Q: The target is a neutral zinc metallopeptidase from Pseudomonadota.

Target sequence: MKQSQSGGRRAPDAAAIEAIAIDTLNRLPAAFRAHLGAVVIRVTDFAEDAVLDELGIEDPFDLTGLYSGRPLGEKSVSDSGALPDIIHLYRRPILDEWIADGETLDRLVAHVLIHEVGHHFGLSDADMHALEDDAG

Starting minibinder: MSSEEAAELVIALMRFAAKEGGSDEESKRFSEELIEILRRENTPEVRKEIFFEFMRFLKERRREKARQ

Folding the sequences together gives this model.
């Protein structure tokens, strides 16, 4: 275990994971950053039960991150349809994988972030909508 | 965003992910094979499958290296 870098006694907190994620976003290729626009990082210990249920996930440790292009509903439903996308990072599943993985936390958080962003952006909103509907 | 732009973004992100994960010759060769497939058939489904396969490969490579 890499005890010396984490202070030896405490697991990295949400702020540590957020800092790594923000650093990773800033290092993305410039053309990609231009397409991301305004993105909010939200770090919580686990995904909410409603999210897990919607995704058909029984074990909260199976979800390390989630890219959401939808508004936050409960915070601001104001006049703008241009609400920022949200990248969720789930701290406890990430730390669990980190302990098992042998990678640095920096690399693991970057991997989770890249996976969610790429998964989302690999399908343009127009192309993804048409594909998922199949009815169109 | 156009399909061409989406493909370019996926490719750029794959190469960035490989660099962040400590790329090796096998990872580089696999990424180029997947990129070639994407350039021949640039659909949303192929972009998604290519990216997912590559990220899964990188994750498995890291776990293998951790055991070595």
């Amino acid at each position: 275990m890499k005890q010396s870098q984490s202070g030896g006694r405490r697991a990295p907190d949400a702020a540590a994971i957020e800092a790594i994620a923000i650093d990773t976003l800033n290092r993305l290729p410039a053309a990609f950053r231009a397409h991301l626009g305004a993105v909010v990082i939200r770090v919580t210990d686990f995904a909410e039960d409603a999210v897990l249920d919607e995704l058909g996930i029984e074990d909260p440790f199976d979800l390390t991150g989630l890219y959401s292009g939808r508004p936050l509903g409960e915070k601001s439903v104001s006049d703008s349809g241009a609400l920022p996308d949200i990248i969720h990072l789930y701290r406890r599943p990430i730390l669990d994988e980190w302990i098992a993985d042998g990678e640095t936390l920096d690399r693991l958080v970057a991997h989770v972030l890249i996976h969610e962003v790429g998964h989302h952006f690999g399908l343009s909103d127009a192309d993804m909508h048409a594909l998922e509907d199949d009815a169109g | 965003m156009s399909s061409e732009e989406a493909a370019e973004l996926v490719i750029a992100l794959m190469r960035f992910a490989a660099k962040e994960g400590g790329s090796d010759e096998e990872s580089k060769r696999f990424s180029e094979e997947l990129i070639e497939i994407l350039r021949r058939e640039n659909t949303p489904e192929v972009r998604k499958e290519i990216f997912f396969e590559f990220m899964r490969f990188l994750k498995e490579r890291r776990r293998e290296k951790a055991r070595q």

A: All structures and changes in binding discussed here are computational predictions, unconfirmed by measurement.

Q: In helix 3 of the binder, K59 forms a salt bridge with target E97. What does K59L do?

A: The variant is inferior by the score, so the starting sequence remains the working design. Leucine only grazes target E97 and D101, and probably suits this acidic patch less well because it has no positive charge.

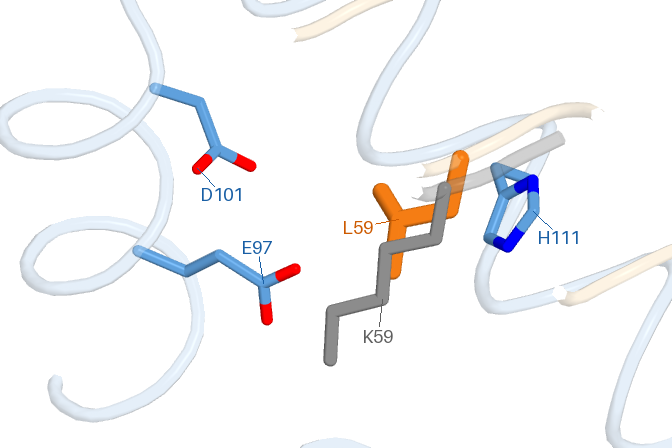
K59L beside target E97, D101 and H111, with the old side chain gray, the new one orange and target residues blue. The close-ups each come from a single predicted structure, whose polar contacts are dashed; the text counts only contacts that most of the models share.

Q: Binder G21 in helix 1 and E41 in a loop have no stable target contacts, while R62 in helix 3 pairs with target D101 and E103 and hydrogen-bonds to H111. How does G21L+E41R+R62M fare?

A: The modelled interface improves, and this becomes the working design. L21 rests against target R107, H111 and I114, M62 against E103, R107 and H111, and R41 finds no partner. Added nonpolar packing around target H111 may outweigh the lost salt bridges, though no single substitution can be credited.

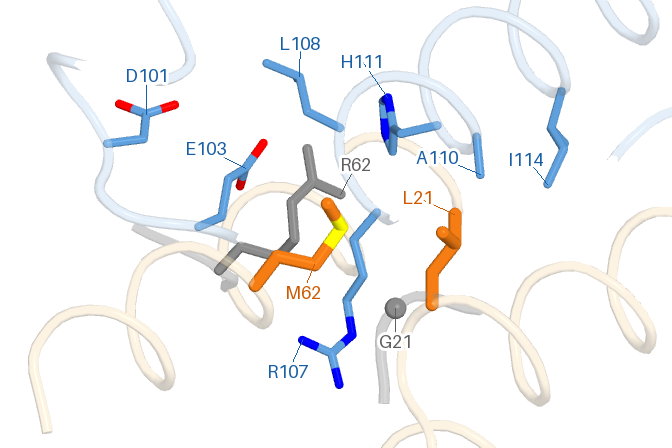
R62M and G21L among target D101, E103, R107, H111 and I114.

Q: What about K59P+R63H? In helix 3, K59 pairs with target E97 and touches H111, while R63 forms salt bridges with E97 and D101.

A: It is predicted to be severely damaging. Proline still touches target H111 and histidine hydrogen-bonds to the D101 backbone, but the salt bridges vanish and binder A66 leaves target G102. Proline probably also distorts the helix, since it cannot donate a backbone hydrogen bond.

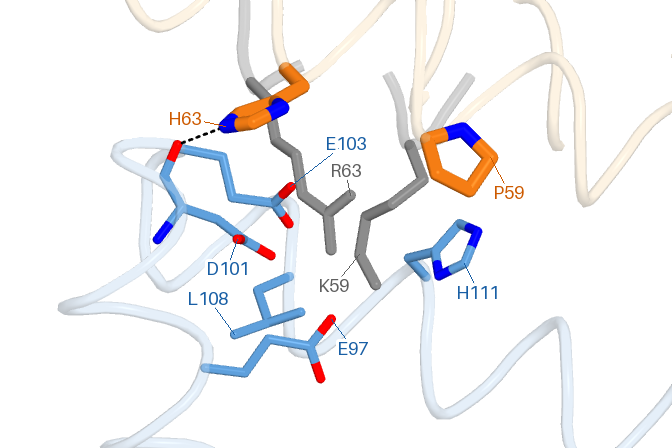
K59P+R63H near target E97, D101 and H111.

Q: Binder L58 in helix 3 only brushes target H111. What happens with L58H?

A: The calculation disfavors it. Histidine makes no lasting target contact, although binder F51 gains one with target L123. The contacts do not explain the result; leucine may support the binder's own fold.

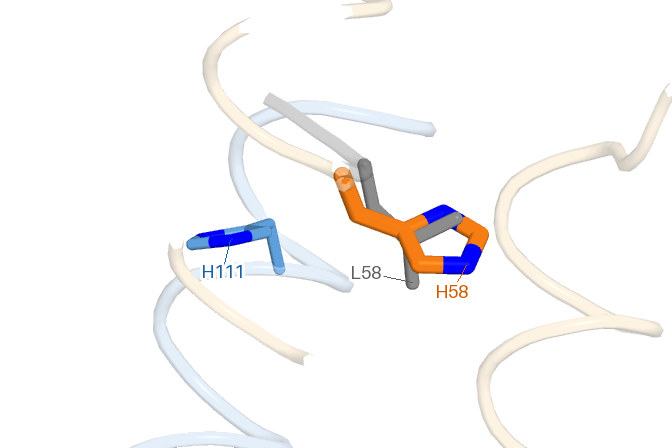
L58H with target H111.

Q: In helix 1, A17 touches target I114 and E20 pairs with R27. In helix 3, M55 lies against target H111, I114 and H115. What follows from A17M+E20W+M55S?

A: The combination is expected to reduce affinity. M17 keeps target I114, W20 lies along T24, R27 and A110, and S55 hydrogen-bonds to H111 and H115. These contacts apparently fail to repay the loss of a salt bridge and of methionine's nonpolar bulk.

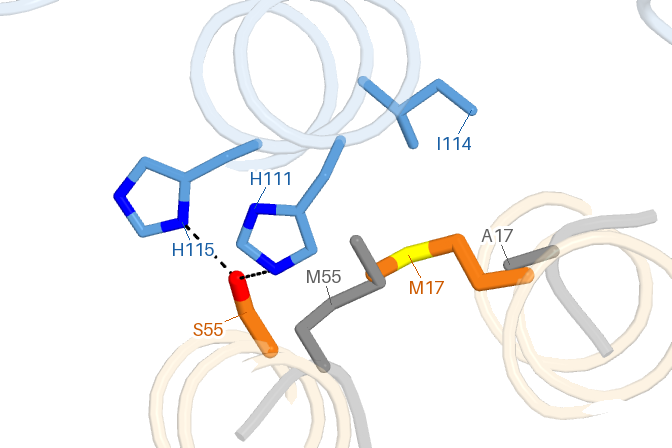
M55S and A17M beside target H111, I114 and H115.

Q: And F16L+L21P? In helix 1, F16 spans target T24, R27, L28, P29 and I114, while L21 meets R107, H111 and I114.

A: This variant is far inferior by the score and cannot be placed reliably on the target. Leucine covers less surface than the aromatic ring, and proline may disturb the end of the helix. Either could be responsible.

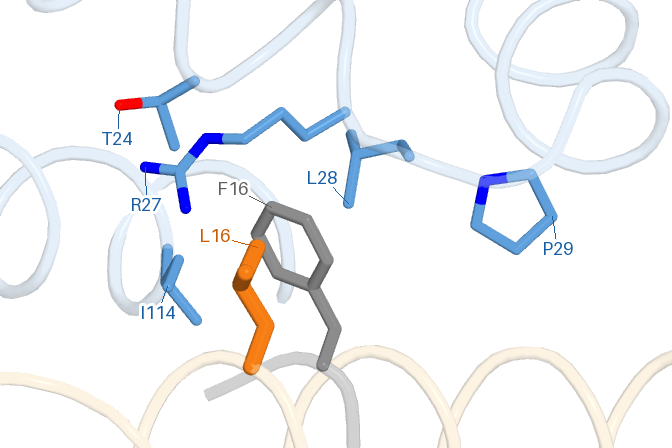
F16L with target T24, R27, L28, P29 and I114.

Q: In helix 3, F52 contacts target H115 and H119, and M62 contacts E103, R107 and H111. How does F52R+M62E compare?

A: It is predicted to be tolerated, with essentially no change, and is not carried forward. R52 only skims target H119. E62 forms a salt bridge with target R107 but sits near the like charge of E103, so gains and losses may cancel.

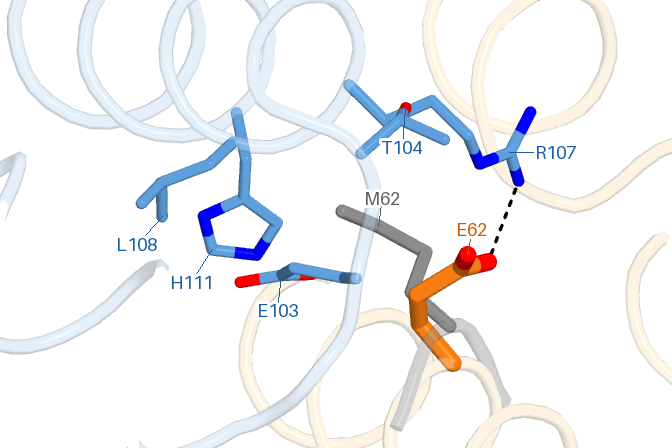
M62E near target E103, R107 and H111.

Q: What of R47E+F52Y+R63E, all in helix 3? Here R47 has no stable partner, F52 touches target H115 and H119, and R63 pairs with E97 and D101.

A: The modelled interface deteriorates. E47 stays unengaged, and Y52 keeps its packing while adding a hydrogen bond to target H119. E63 puts negative charge beside target E97 and D101, making repulsion the likeliest cause.

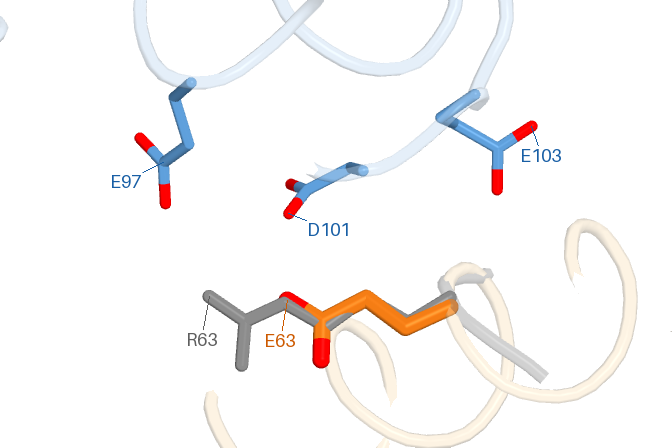
R63E with target E97, D101 and E103.

Q: Binder F16 covers the target patch around L28 and P29, A17 touches I114, and A66 in helix 3 touches G102. What does F16R+A17I+A66L give?

A: It is strongly disfavored by the calculation, and no dependable binding arrangement emerges. A charge on a largely nonpolar patch, or crowding by the branched isoleucine, could explain this, but the three effects cannot be separated.

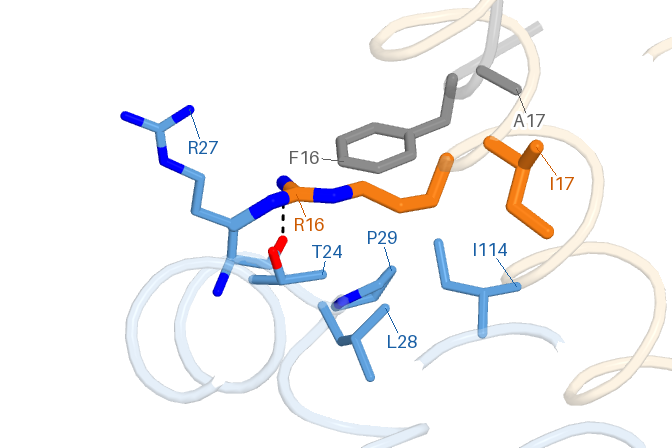
F16R and A17I near target R27, L28, P29 and I114.

Q: Binder F16, A17 and L21 all meet target I114 from helix 1. How about F16L+A17I+L21I?

A: A large reduction in affinity is expected, and the binder's position becomes uncertain. All three side chains remain hydrophobic, which suggests that this face depends on shape as well. Isoleucine also suits a helix less well than alanine or leucine.

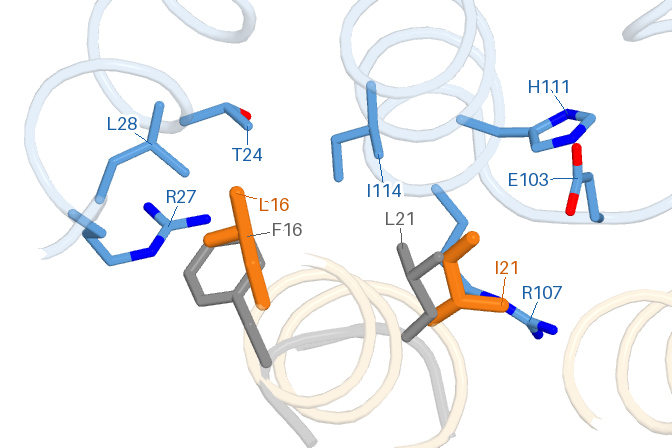
F16L and L21I among target R27, L28, R107, H111 and I114.

Q: Also in helix 1, I11 makes no sustained target contact, whereas L21 touches target R107, H111 and I114. What is the effect of I11V+L21G?

A: The pair is predicted to be very damaging, leaving no trustworthy model of the complex. Glycine removes leucine's packing and may loosen the helix. The starting design has a modelled interface with G21, however, so valine or the other substitutions now present may contribute.

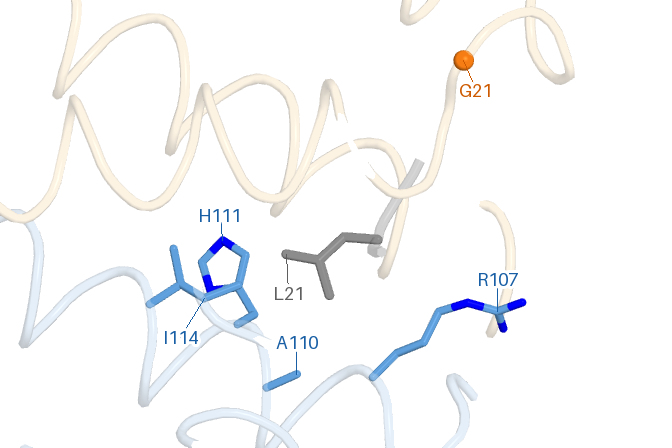
L21G, with the variant laid onto the earlier design's pose, beside target R107, A110, H111 and I114.

Q: L13 in helix 1 sits against target F32 and I114. Where does L13Y lead?

A: By the score, it is inferior. Tyrosine also reaches target L28 and V117 and hydrogen-bonds to the I114 backbone. Yet binder A17 and F51 lose target I114, and binder L21 loses R107. The larger ring seems to gain its contacts at its neighbors' expense.

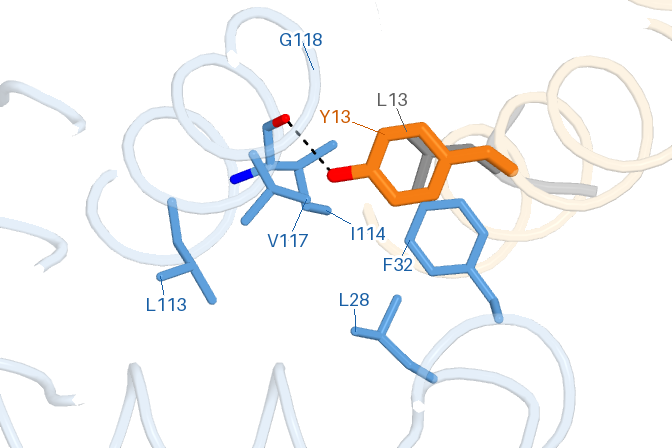
L13Y among target L28, F32, I114 and V117.

Q: Binder E33, in helix 2, has no persistent contact with the target. What does E33R do?

A: The calculation strongly disfavors it and gives no reliable placement. Interface contacts offer no explanation. Reversing the charge might upset interactions within the binder, but that is conjecture.

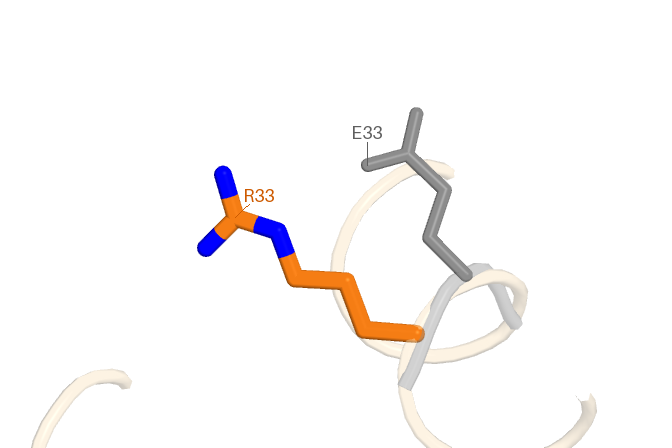
E33R, with the variant laid onto the earlier design's pose and no target residue close enough to draw.

Q: K48 in helix 3 touches target L123. How does K48E fare?

A: It is expected to enhance affinity and joins the working design. Glutamate keeps target L123 and adds H119. Elsewhere, binder S3 hydrogen-bonds to target D125, binder P44 touches that same residue, and binder R47 hydrogen-bonds to the target's G122 backbone. This end of the interface may be settling into a closer fit.

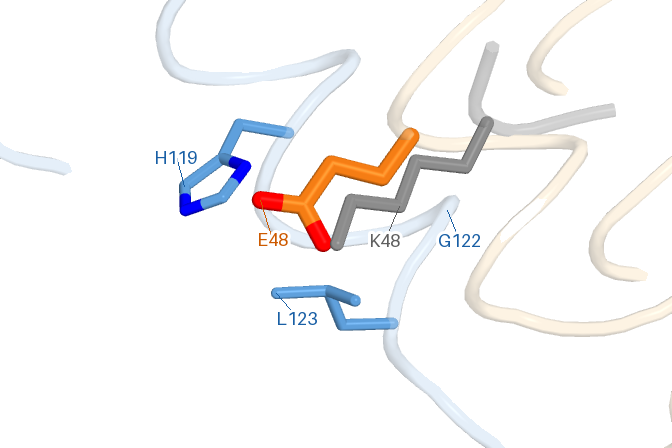
K48E beside target H119, G122 and L123.

Q: Binder E48 now touches target H119 and L123, and R63 pairs with D101. What about E48R+R63N?

A: The modelled interface deteriorates. R48 retains only target L123, N63 touches D101 without a salt bridge, and binder S3 loses its bond to target D125. Binder K59 picks up a salt bridge with D101, but this apparently does not compensate.

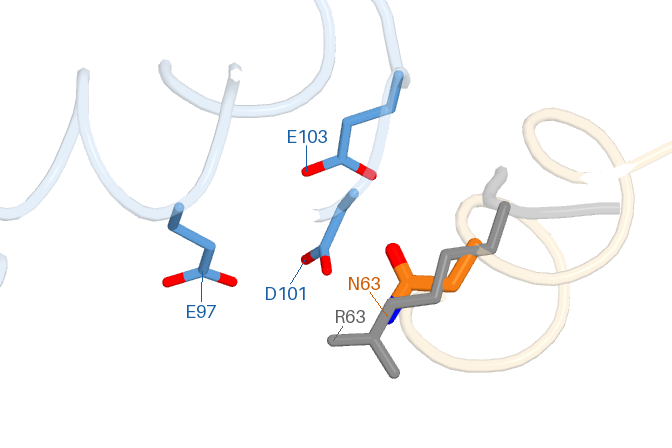
R63N with target E97, D101 and E103.

Q: S3 in helix 1 hydrogen-bonds to target D125, E48 meets H119 and L123, and K59 pairs with E97 and touches H111. What comes of S3D+E48D+K59T?

A: It is expected to reduce affinity sharply. D3 has no stable partner, the shorter D48 scarcely reaches target L123, and T59 hydrogen-bonds to H111 but gives up the salt bridge. Binder M1, P44 and R47 also lose contacts, so both ends of the interface probably suffer.

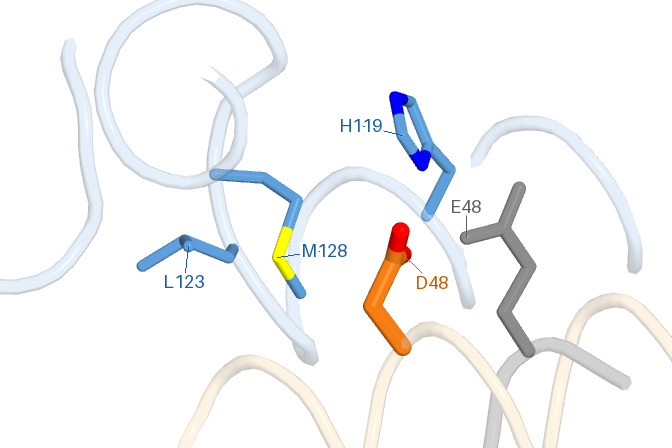
E48D near target H119, L123 and M128.

Q: And F16A+R47K+M55L? Binder F16 covers target R27, L28, P29 and I114, R47 engages the G122 backbone and D125, and M55 lies against H111, I114 and H115.

A: This variant is far inferior by the score, with no credible bound arrangement. Losing the aromatic ring is a plausible cause, since every variant replacing F16 fares similarly. None changes it alone, though, and lysine and leucine may also fit their sites poorly.

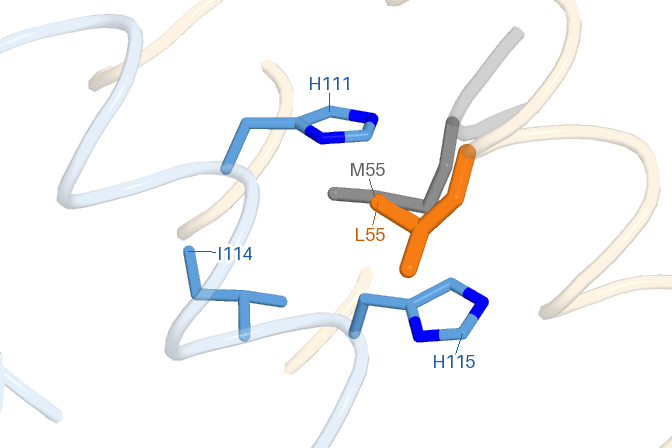
M55L beside target H111, I114 and H115.

Q: Binder S23, in a loop, just grazes target R107, and K28 in helix 2 has no regular target contact. What does S23N+K28E do?

A: The pair is predicted to be advantageous and enters the working design. Neither new residue holds a target contact, though binder P44 gains one with target M128. The contacts do not clearly explain the gain, which may reflect the binder's loop shape or internal charge balance.

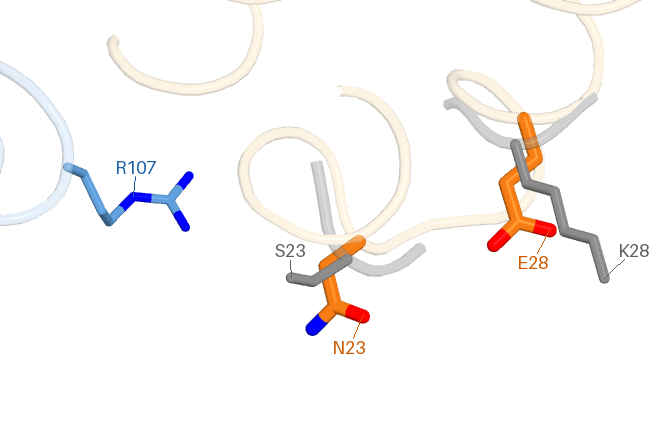
S23N+K28E with target R107.

Q: Which design is best overall?

A: The one carrying G21L+S23N+K28E+E41R+K48E+R62M, which is far superior to the start by the score.

Its sequence: MSSEEAAELVIALMRFAAKELGNDEESERFSEELIEILRRRNTPEVREEIFFEFMRFLKERMREKARQ

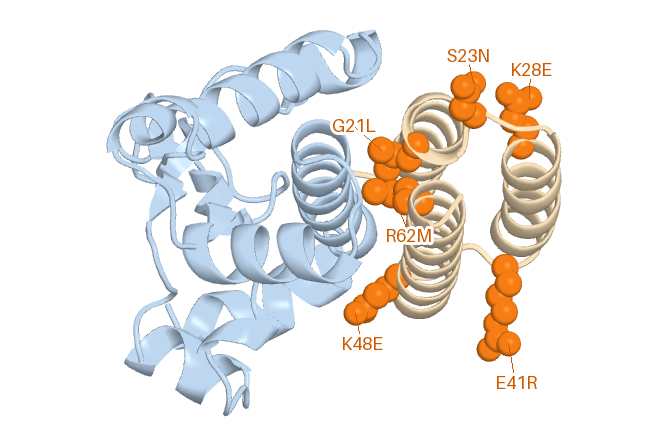
The whole final complex, with the target pale blue, the binder pale orange and side chains that differ from the start as orange spheres.

Q: What does this target want from a binder?

A: The predictions favor a closely fitted hydrophobic face on helices 1 and 3. Binder L9 and L13 cover target F32, aromatic F16 spans the patch around L28 and P29, and small A17 sits against I114. Binder L21, F51, M55 and M62 supply nonpolar bulk along the target helix bearing R107, H111, I114 and H115.

At the edges, they favor positive side chains at binder 59 and 63, facing target E97 and D101, and glutamate at 48, reaching target H119 and L123. Binder S3 and R47 provide polar partners for target D125, with R47 also bonding to the G122 backbone.

They disfavor variants that replace F16, put tyrosine at 13, introduce proline or glycine into the contacting helices, or remove the positive charges facing the acidic patch, although much of that evidence comes from combined substitutions. They also favor keeping binder E33 and L58, so a position with little target contact is not necessarily free to change.